Student: What are we starting from?

Tutor: A 65-residue minibinder and its target, a DUF3291 domain-containing protein from Alphaproteobacteria.

Target: MTASYIAELNVARLKYDIDDPQVAGFVNNLDRVNAAAERSEGFVWRLKEQAGDYSVVVDDDPRIIPNLSVWENVESLENFVFKTIHKRIYERRAEWFGVMEKMHFVMWPVEIGHKPALEEAWDRLSYLNAHGSSDRAFGWDHVPTANLWRSARCETSAA

Starting binder: NDEEDELTEELMERIFKDYLAFREKMRKKGKSVIFPSYVEYLRKKGIITEKQKDRAIELMNHPPF

In silico complex, binder last:
């Protein structure tokens, strides 16, 4: 297959139930971040939840919050991550989410027009954690041009 | 002292370079490695602090969310 898009799943575990005031900062930012993604160059599609309704809890942990989207390529996703408001929201993540010591972010190639289900996405994340990055499922350590830690890049995006 | 615990760009680049080399060695042995496990090993050995580990993991799991 020579033509494909890139799907991504990220998950985070809330420290508190989603209706707890202590995570309201995260909840109040969801619409803004999702709208920014939808306006980004290379954005294709995202899984839209019915008012936060997850009819299937894959990990049996109701505090696990998934975000699933499809992008034209890895560069488009990377640009969104670093060009938007990510640094300010990221600095506040510890207020809302616990630390996870496995990968909680995965990318994988999808056929153009494919809209992955959450079960497929969770299987890709599980594969990444079991096998490490590969062309089947990967993190940023599989992207040769990613420079996620450069302060000049982050500082420019935050300004 | 936050400066002493900070994950500098220089330290992160060194950690990542060493991680890639370690991952390749493990691949040749038929074993897989993920970055969070590697940096937890570094923390257990006292090479990096807990805050440096947490930040490194965040950078490699840096999602749009």
């Amino acid at each position: 297959m020579t033509a494909s898009y890139i799907a991504e799943l990220n998950v985070a575990r809330l420290k508190y139930d989603i209706d707890d005031p202590q995570v309201a900062g995260f909840v109040n930012n969801l619409d803004r971040v999702n709208a920014a993604a939808e306006r980004s160059e290379g954005f294709v599609w995202r899984l839209k939840e019915q008012a936060g309704d997850y009819s299937v809890v894959v990990d049996d942990d109701p505090r696990i919050i998934p975000n699933l989207s499809v992008w034209e390529n890895v560069e488009s996703l990377e640009n969104f991550v670093f060009k938007t408001i990510h640094k300010r929201i990221y600095e506040r993540r510890a207020e809302w989410f616990g630390v996870m010591e496995k990968m909680h972010f995965v990318m994988w190639p999808v056929e153009i027009g494919h809209k992955p289900a959450l079960e497929e996405a969770w299987d890709r994340l599980s594969y990444l954690n079991a096998h490490g990055s590969s062309d089947r499922a990967f993190g940023w350590d599989h992207v040769p041009t990613a420079n996620l830690w450069r302060s000049a890049r982050c500082e420019t995006s935050a300004a | 002292n936050d400066e002493e615990d900070e994950l500098t760009e220089e330290l992160m680049e060194r950690i990542f370079k060493d991680y890639l080399a370690f991952r390749e060695k493990m691949r040749k042995k038929g074993k897989s490695v993920i970055f969070p496990s590697y940096v937890e090993y570094l923390r257990k050995k006292g090479i990096i602090t807990e805050k440096q580990k947490d930040r490194a993991i965040e950078l490699m799991n840096h999602p749009p969310f």

The structures and binding effects here are all predictions from modelled interfaces, with nothing measured.

Student: How does the binder sit?

Tutor: Its first helix lies along the target's Trp149 and Asp141. Its middle section and third helix meet the target loop around Glu101 and Met103. Its tail ends with Phe65 among the target's Phe26, Leu30 and Ile65. This design is our first template, and a candidate replaces the template only by improving on it.

Student: What happens with R23H, in the first helix?

Tutor: Computed binding goes down. The binder's Arg23 forms a salt bridge with the target's Asp141 and a hydrogen bond to its backbone. Histidine, shorter and mostly uncharged, bonds to the backbone of target Ser133 instead, apparently a poor trade. The template keeps arginine.

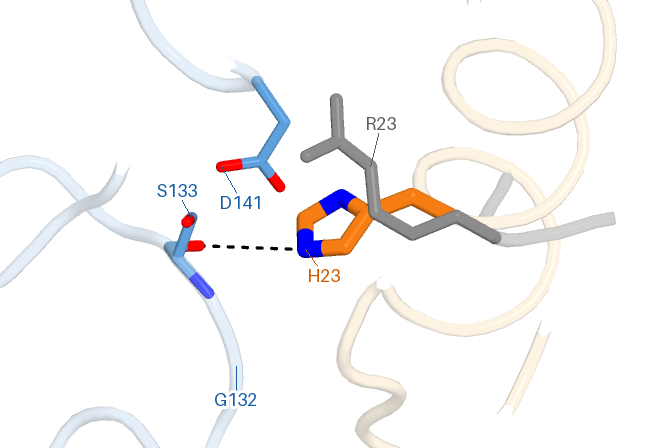
R23H near target Ser133 and Asp141, with the old side chain gray, the new one orange and target residues blue. Throughout, dashed lines are the polar contacts of just the one model drawn; the discussion ignores those that don't recur across predictions.

Student: And P63G, in the tail?

Tutor: That sends computed binding up. Proline rests against the target's Asn10 and Phe105, while glycine only grazes them and Val81. Reduced contact doesn't explain a gain, but glycine's flexibility may let the tail settle more comfortably. This candidate becomes the template.

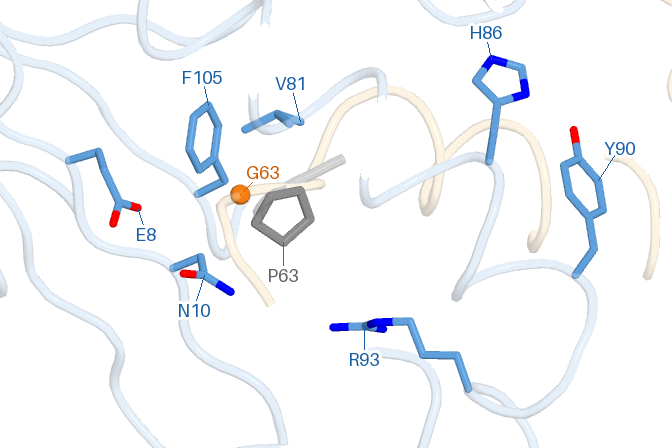
P63G with target Asn10, Val81, Arg93 and Phe105.

Student: What does F65Y do at the tip of the tail?

Tutor: Computed binding stays about level. Both rings nestle against the target's Phe26, Leu30 and Val33. Tyrosine also touches target Asn67 and makes hydrogen bonds to Asn34 and, through its backbone, Arg93. The cost of taking its hydroxyl out of water may cancel the benefit. Phenylalanine stays.

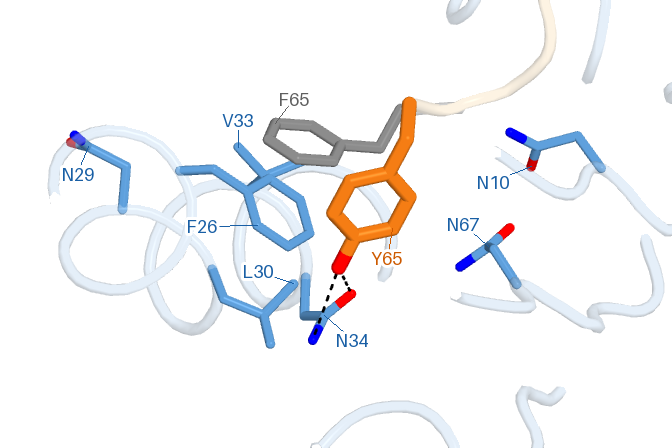
F65Y among target Phe26, Leu30, Val33, Asn34 and Asn67.

Student: How about I34E, in the loop after the first helix?

Tutor: Computed binding goes down sharply. Isoleucine lies against the target's Met103 and Asn129. Glutamate loses both and ends up near the target's negative Asp141, and the whole pose shifts. Swapping a hydrophobic contact for charge repulsion is the likely cause, so Ile34 remains.

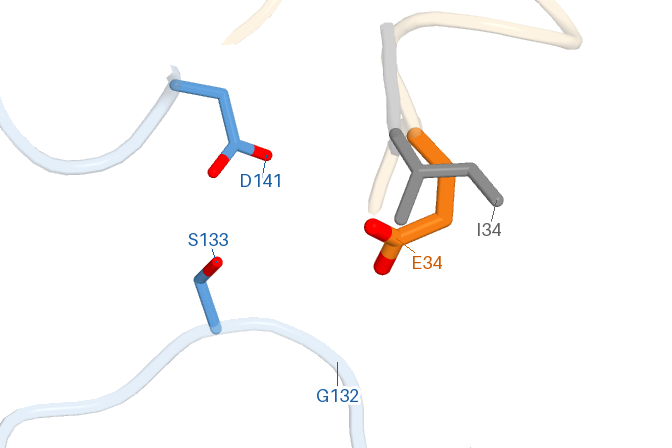
I34E with target Gly132, Ser133 and Asp141, the old binder laid onto the new pose.

Student: And L20E, in the first helix?

Tutor: There is little change in computed binding. Leu20 only brushes the target's Asp141, and glutamate finds no lasting partner. The position seems to have little to lose, and the template stands.

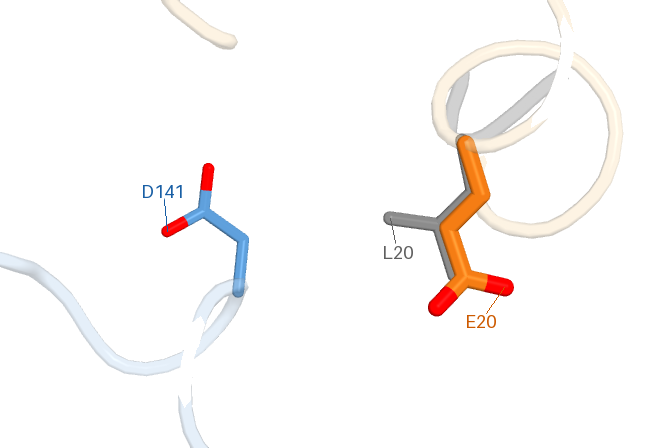
L20E beside target Asp141.

Student: What comes of D54I, in the third helix?

Tutor: Computed binding hardly moves. Aspartate and isoleucine both lean on the target's Val99. A hydrophobic residue might seem the natural partner for valine, but it adds no new contact, and Asp54 is kept.

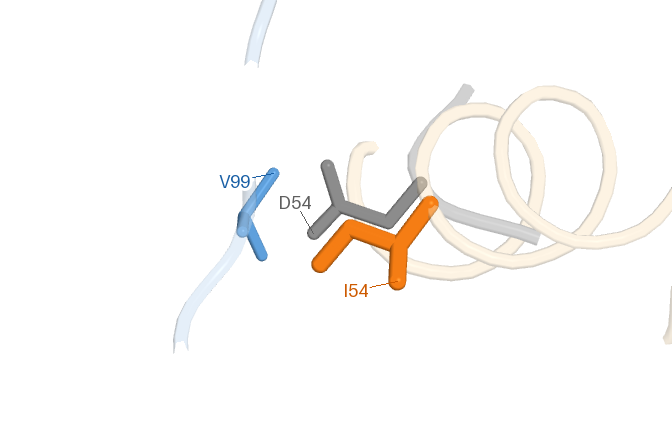
D54I beside target Val99.

Student: And its neighbour, with K53Q?

Tutor: Again, computed binding is about the same. Lys53 has a salt bridge with the target's Glu101, whereas glutamine makes no stable contact. The binder's Glu40 also stops sitting close to Glu101, so relief of that repulsion may offset the lost bridge. Lysine stays.

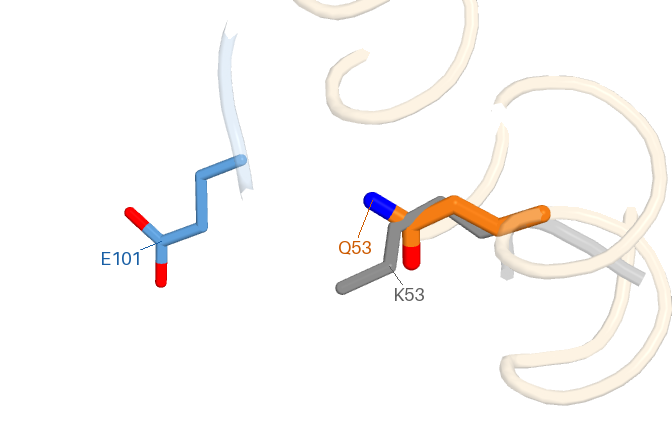
K53Q near target Glu101.

Student: What about P36E, in the second helix?

Tutor: Down goes computed binding, by a wide margin. Proline fits against the target's Glu101, Lys102 and Met103. Glutamate keeps the first two but loses the methionine. A compact nonpolar ring probably suits this spot better than a flexible acid next to Glu101. The template keeps Pro36.

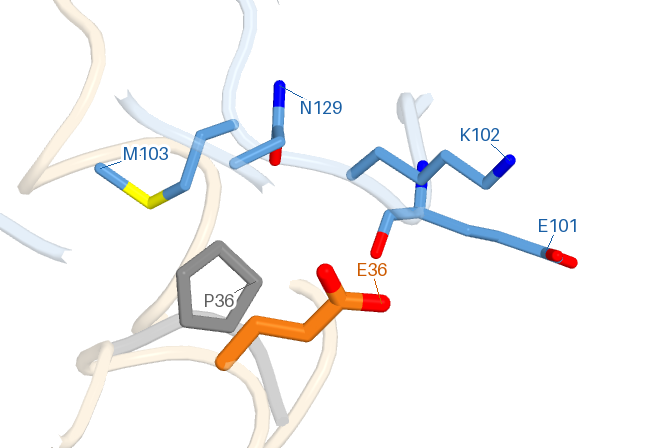
P36E with target Glu101, Lys102 and Met103.

Student: How does G63D fare in the tail?

Tutor: Computed binding goes down steeply. Where glycine makes only glancing contact, aspartate presses against the target's Asn10 and Phe105 and forms a salt bridge with Arg93. That looks attractive, so the contacts alone don't explain it. Since glycine also beats proline, the site may favor minimal bulk or a freer backbone. Gly63 stays.

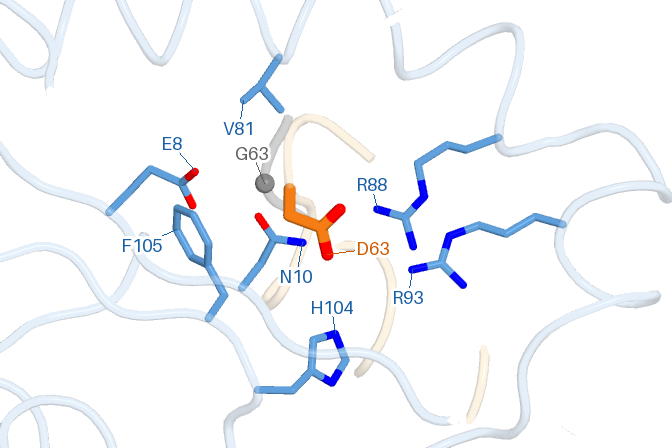
G63D with target Asn10, Arg93 and Phe105.

Student: What does N61W do at the end of the third helix?

Tutor: It takes computed binding a long way down. Asn61 touches the target's Met103, His104 and Phe105, and hydrogen bonds to the backbone of the latter two. Tryptophan still touches His104 and Phe105, but the bonds and the Met103 contact disappear. Its bulky ring presumably cannot stand in for a small amide that both donates and accepts hydrogen bonds. Asparagine is retained.

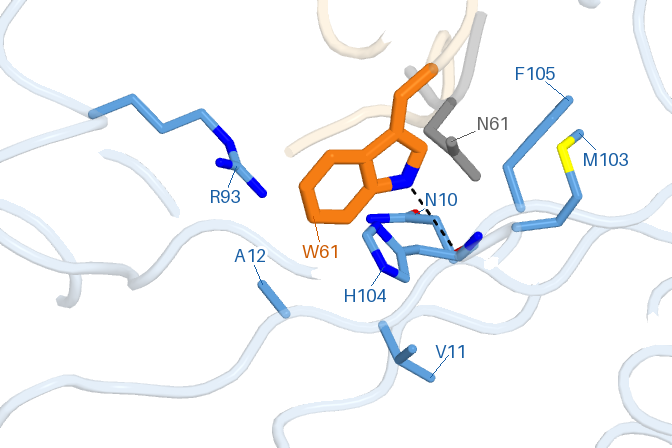
N61W with target Met103, His104 and Phe105.

Student: And R14K, in the first helix?

Tutor: Computed binding is essentially unchanged. Neither residue has a persistent contact with the target, and the positive charge is preserved, so little effect is to be expected. The template keeps Arg14.

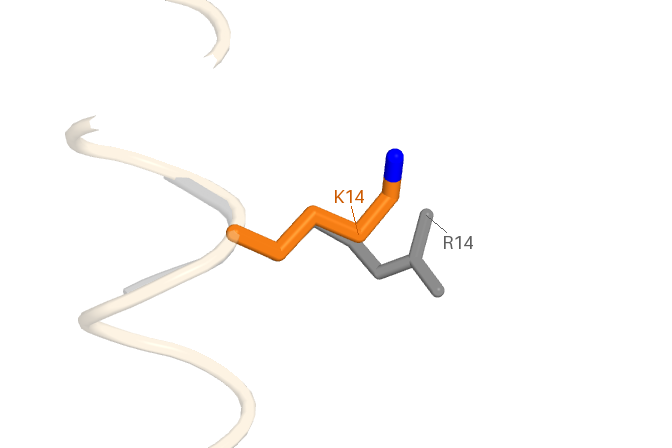
R14K, with no target residue close enough to be drawn.

Student: What about E40K, in the second helix?

Tutor: With this substitution, computed binding goes up. Glu40 holds a negative charge near the target's Glu101, while lysine lies against that residue with the opposite charge. No salt bridge appears, and the binder's Pro36 loses its touch on Glu101, but turning repulsion into attraction plausibly explains the gain. The template now carries Lys40 as well as Gly63.

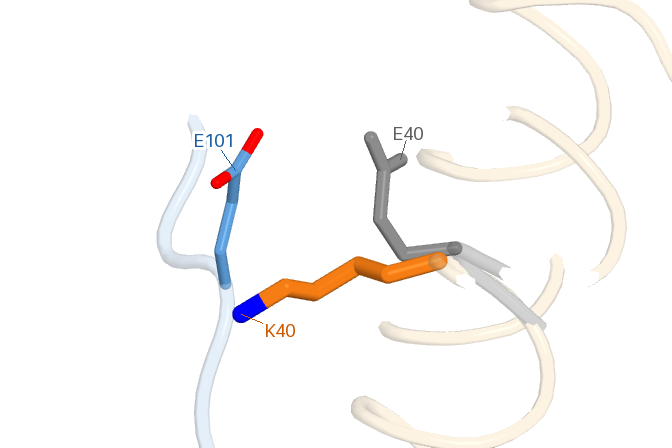
E40K beside target Glu101.

Student: What does N61W do on this template?

Tutor: Computed binding again goes down heavily. Tryptophan now touches the target's Met103, His104, Gly139 and Asp141, and its own backbone bonds to His104. It loses Phe105 entirely, including asparagine's hydrogen bond there. Both placements give up that bond, which suggests that precise polar pairing matters more here than size. Asn61 stays.

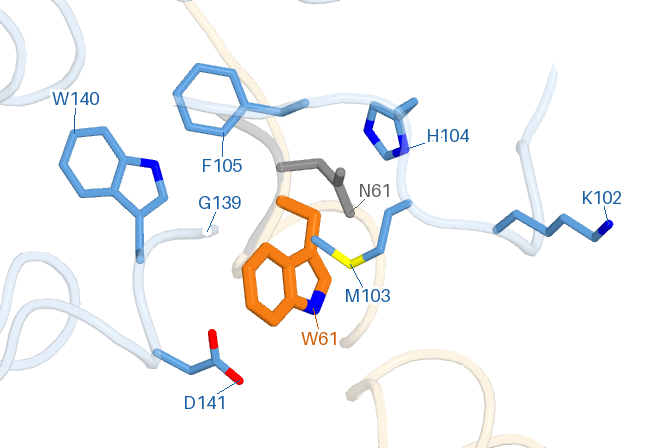
N61W with target Met103, His104, Phe105, Gly139 and Asp141.

Student: How about E9L, early in the first helix?

Tutor: Computed binding holds roughly steady. Glu9 only skims the target's Ser151 in this template, while leucine reaches Trp149, as do the binder's Glu13 and Met60 in this candidate. The added contacts bring no evident benefit, so the substitution is left behind.

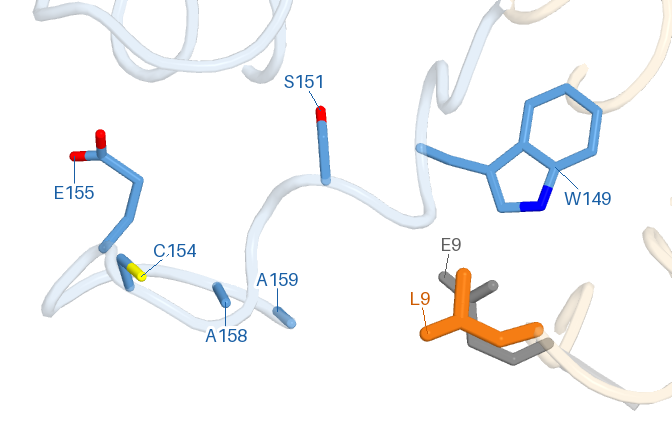
E9L near target Trp149 and Ser151.

Student: And D54E, in the third helix?

Tutor: It makes no real difference to computed binding. Glutamate keeps aspartate's contact with the target's Val99 and no longer puts its charge near Glu101. With isoleucine also neutral here, the position seems tolerant. Aspartate remains.

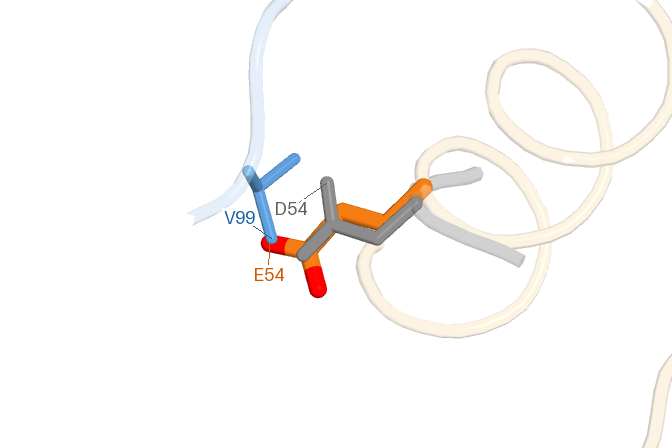
D54E beside target Val99.

Student: What happens with E9Y?

Tutor: Computed binding goes neither up nor down appreciably. Like leucine, tyrosine exchanges a faint contact with the target's Ser151 for one with Trp149. Neither an aliphatic nor an aromatic side chain helps, which hints that this edge of the interface contributes little. The template keeps Glu9.

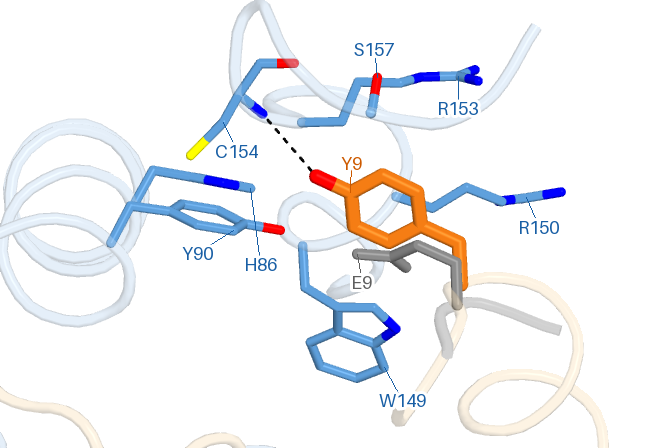
E9Y near target Trp149 and Arg150.

Student: And F16L, further along that helix?

Tutor: Computed binding comes out much the same. Phenylalanine lies against the target's Asp141 and Asn147, while leucine touches Trp149 instead. One contact may compensate for the others, so a ring seems optional here. Phe16 stays.

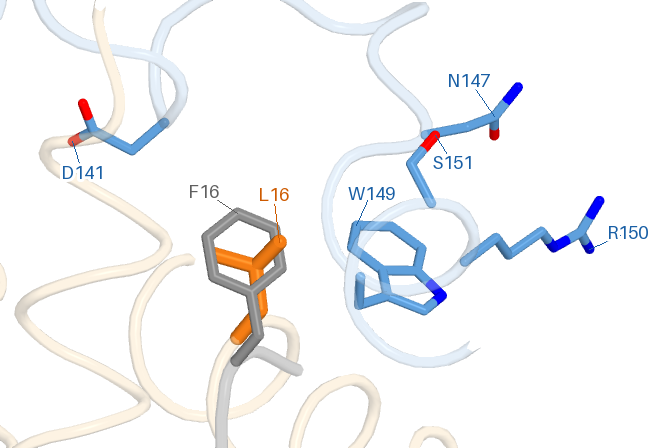
F16L with target Asp141, Asn147 and Trp149.

Student: Which design comes out best overall?

Tutor: The one carrying P63G and E40K. Its computed binding is far above that of the start, and its interface is predicted with confidence.

Final binder: NDEEDELTEELMERIFKDYLAFREKMRKKGKSVIFPSYVKYLRKKGIITEKQKDRAIELMNHGPF

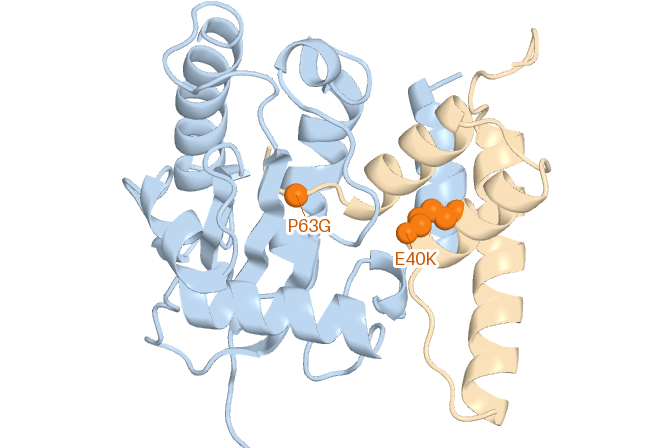
The whole final complex, with the target pale blue, the binder pale orange and the side chains that differ from the start as orange spheres.

Student: So what does this target want from a binder?

Tutor: The predictions favor a small amide at binder position 61, where asparagine bonds to the backbone of target His104 and Phe105. They favor nonpolar Ile34 and Pro36 against the target's Met103, and glycine at binder position 63. Positive side chains suit two acidic spots, with Arg23 bridging to target Asp141 and Lys40 beside target Glu101. The binder's Phe65 sits among the target's Phe26, Leu30 and Val33, where tyrosine serves about equally, though only aromatic residues are compared.

Student: And what should a design avoid?

Tutor: The predictions argue against acids at binder positions 34, 36, 40 and 63, tryptophan at 61 and histidine at 23. Positions 9, 14, 16, 20, 53 and 54 tolerate the substitutions tried, without gain. An extra contact, even a salt bridge, need not raise computed binding, so the predictions favor preserving the backbone hydrogen bonds and nonpolar fit around the target's Met103 while giving the binder's tail room.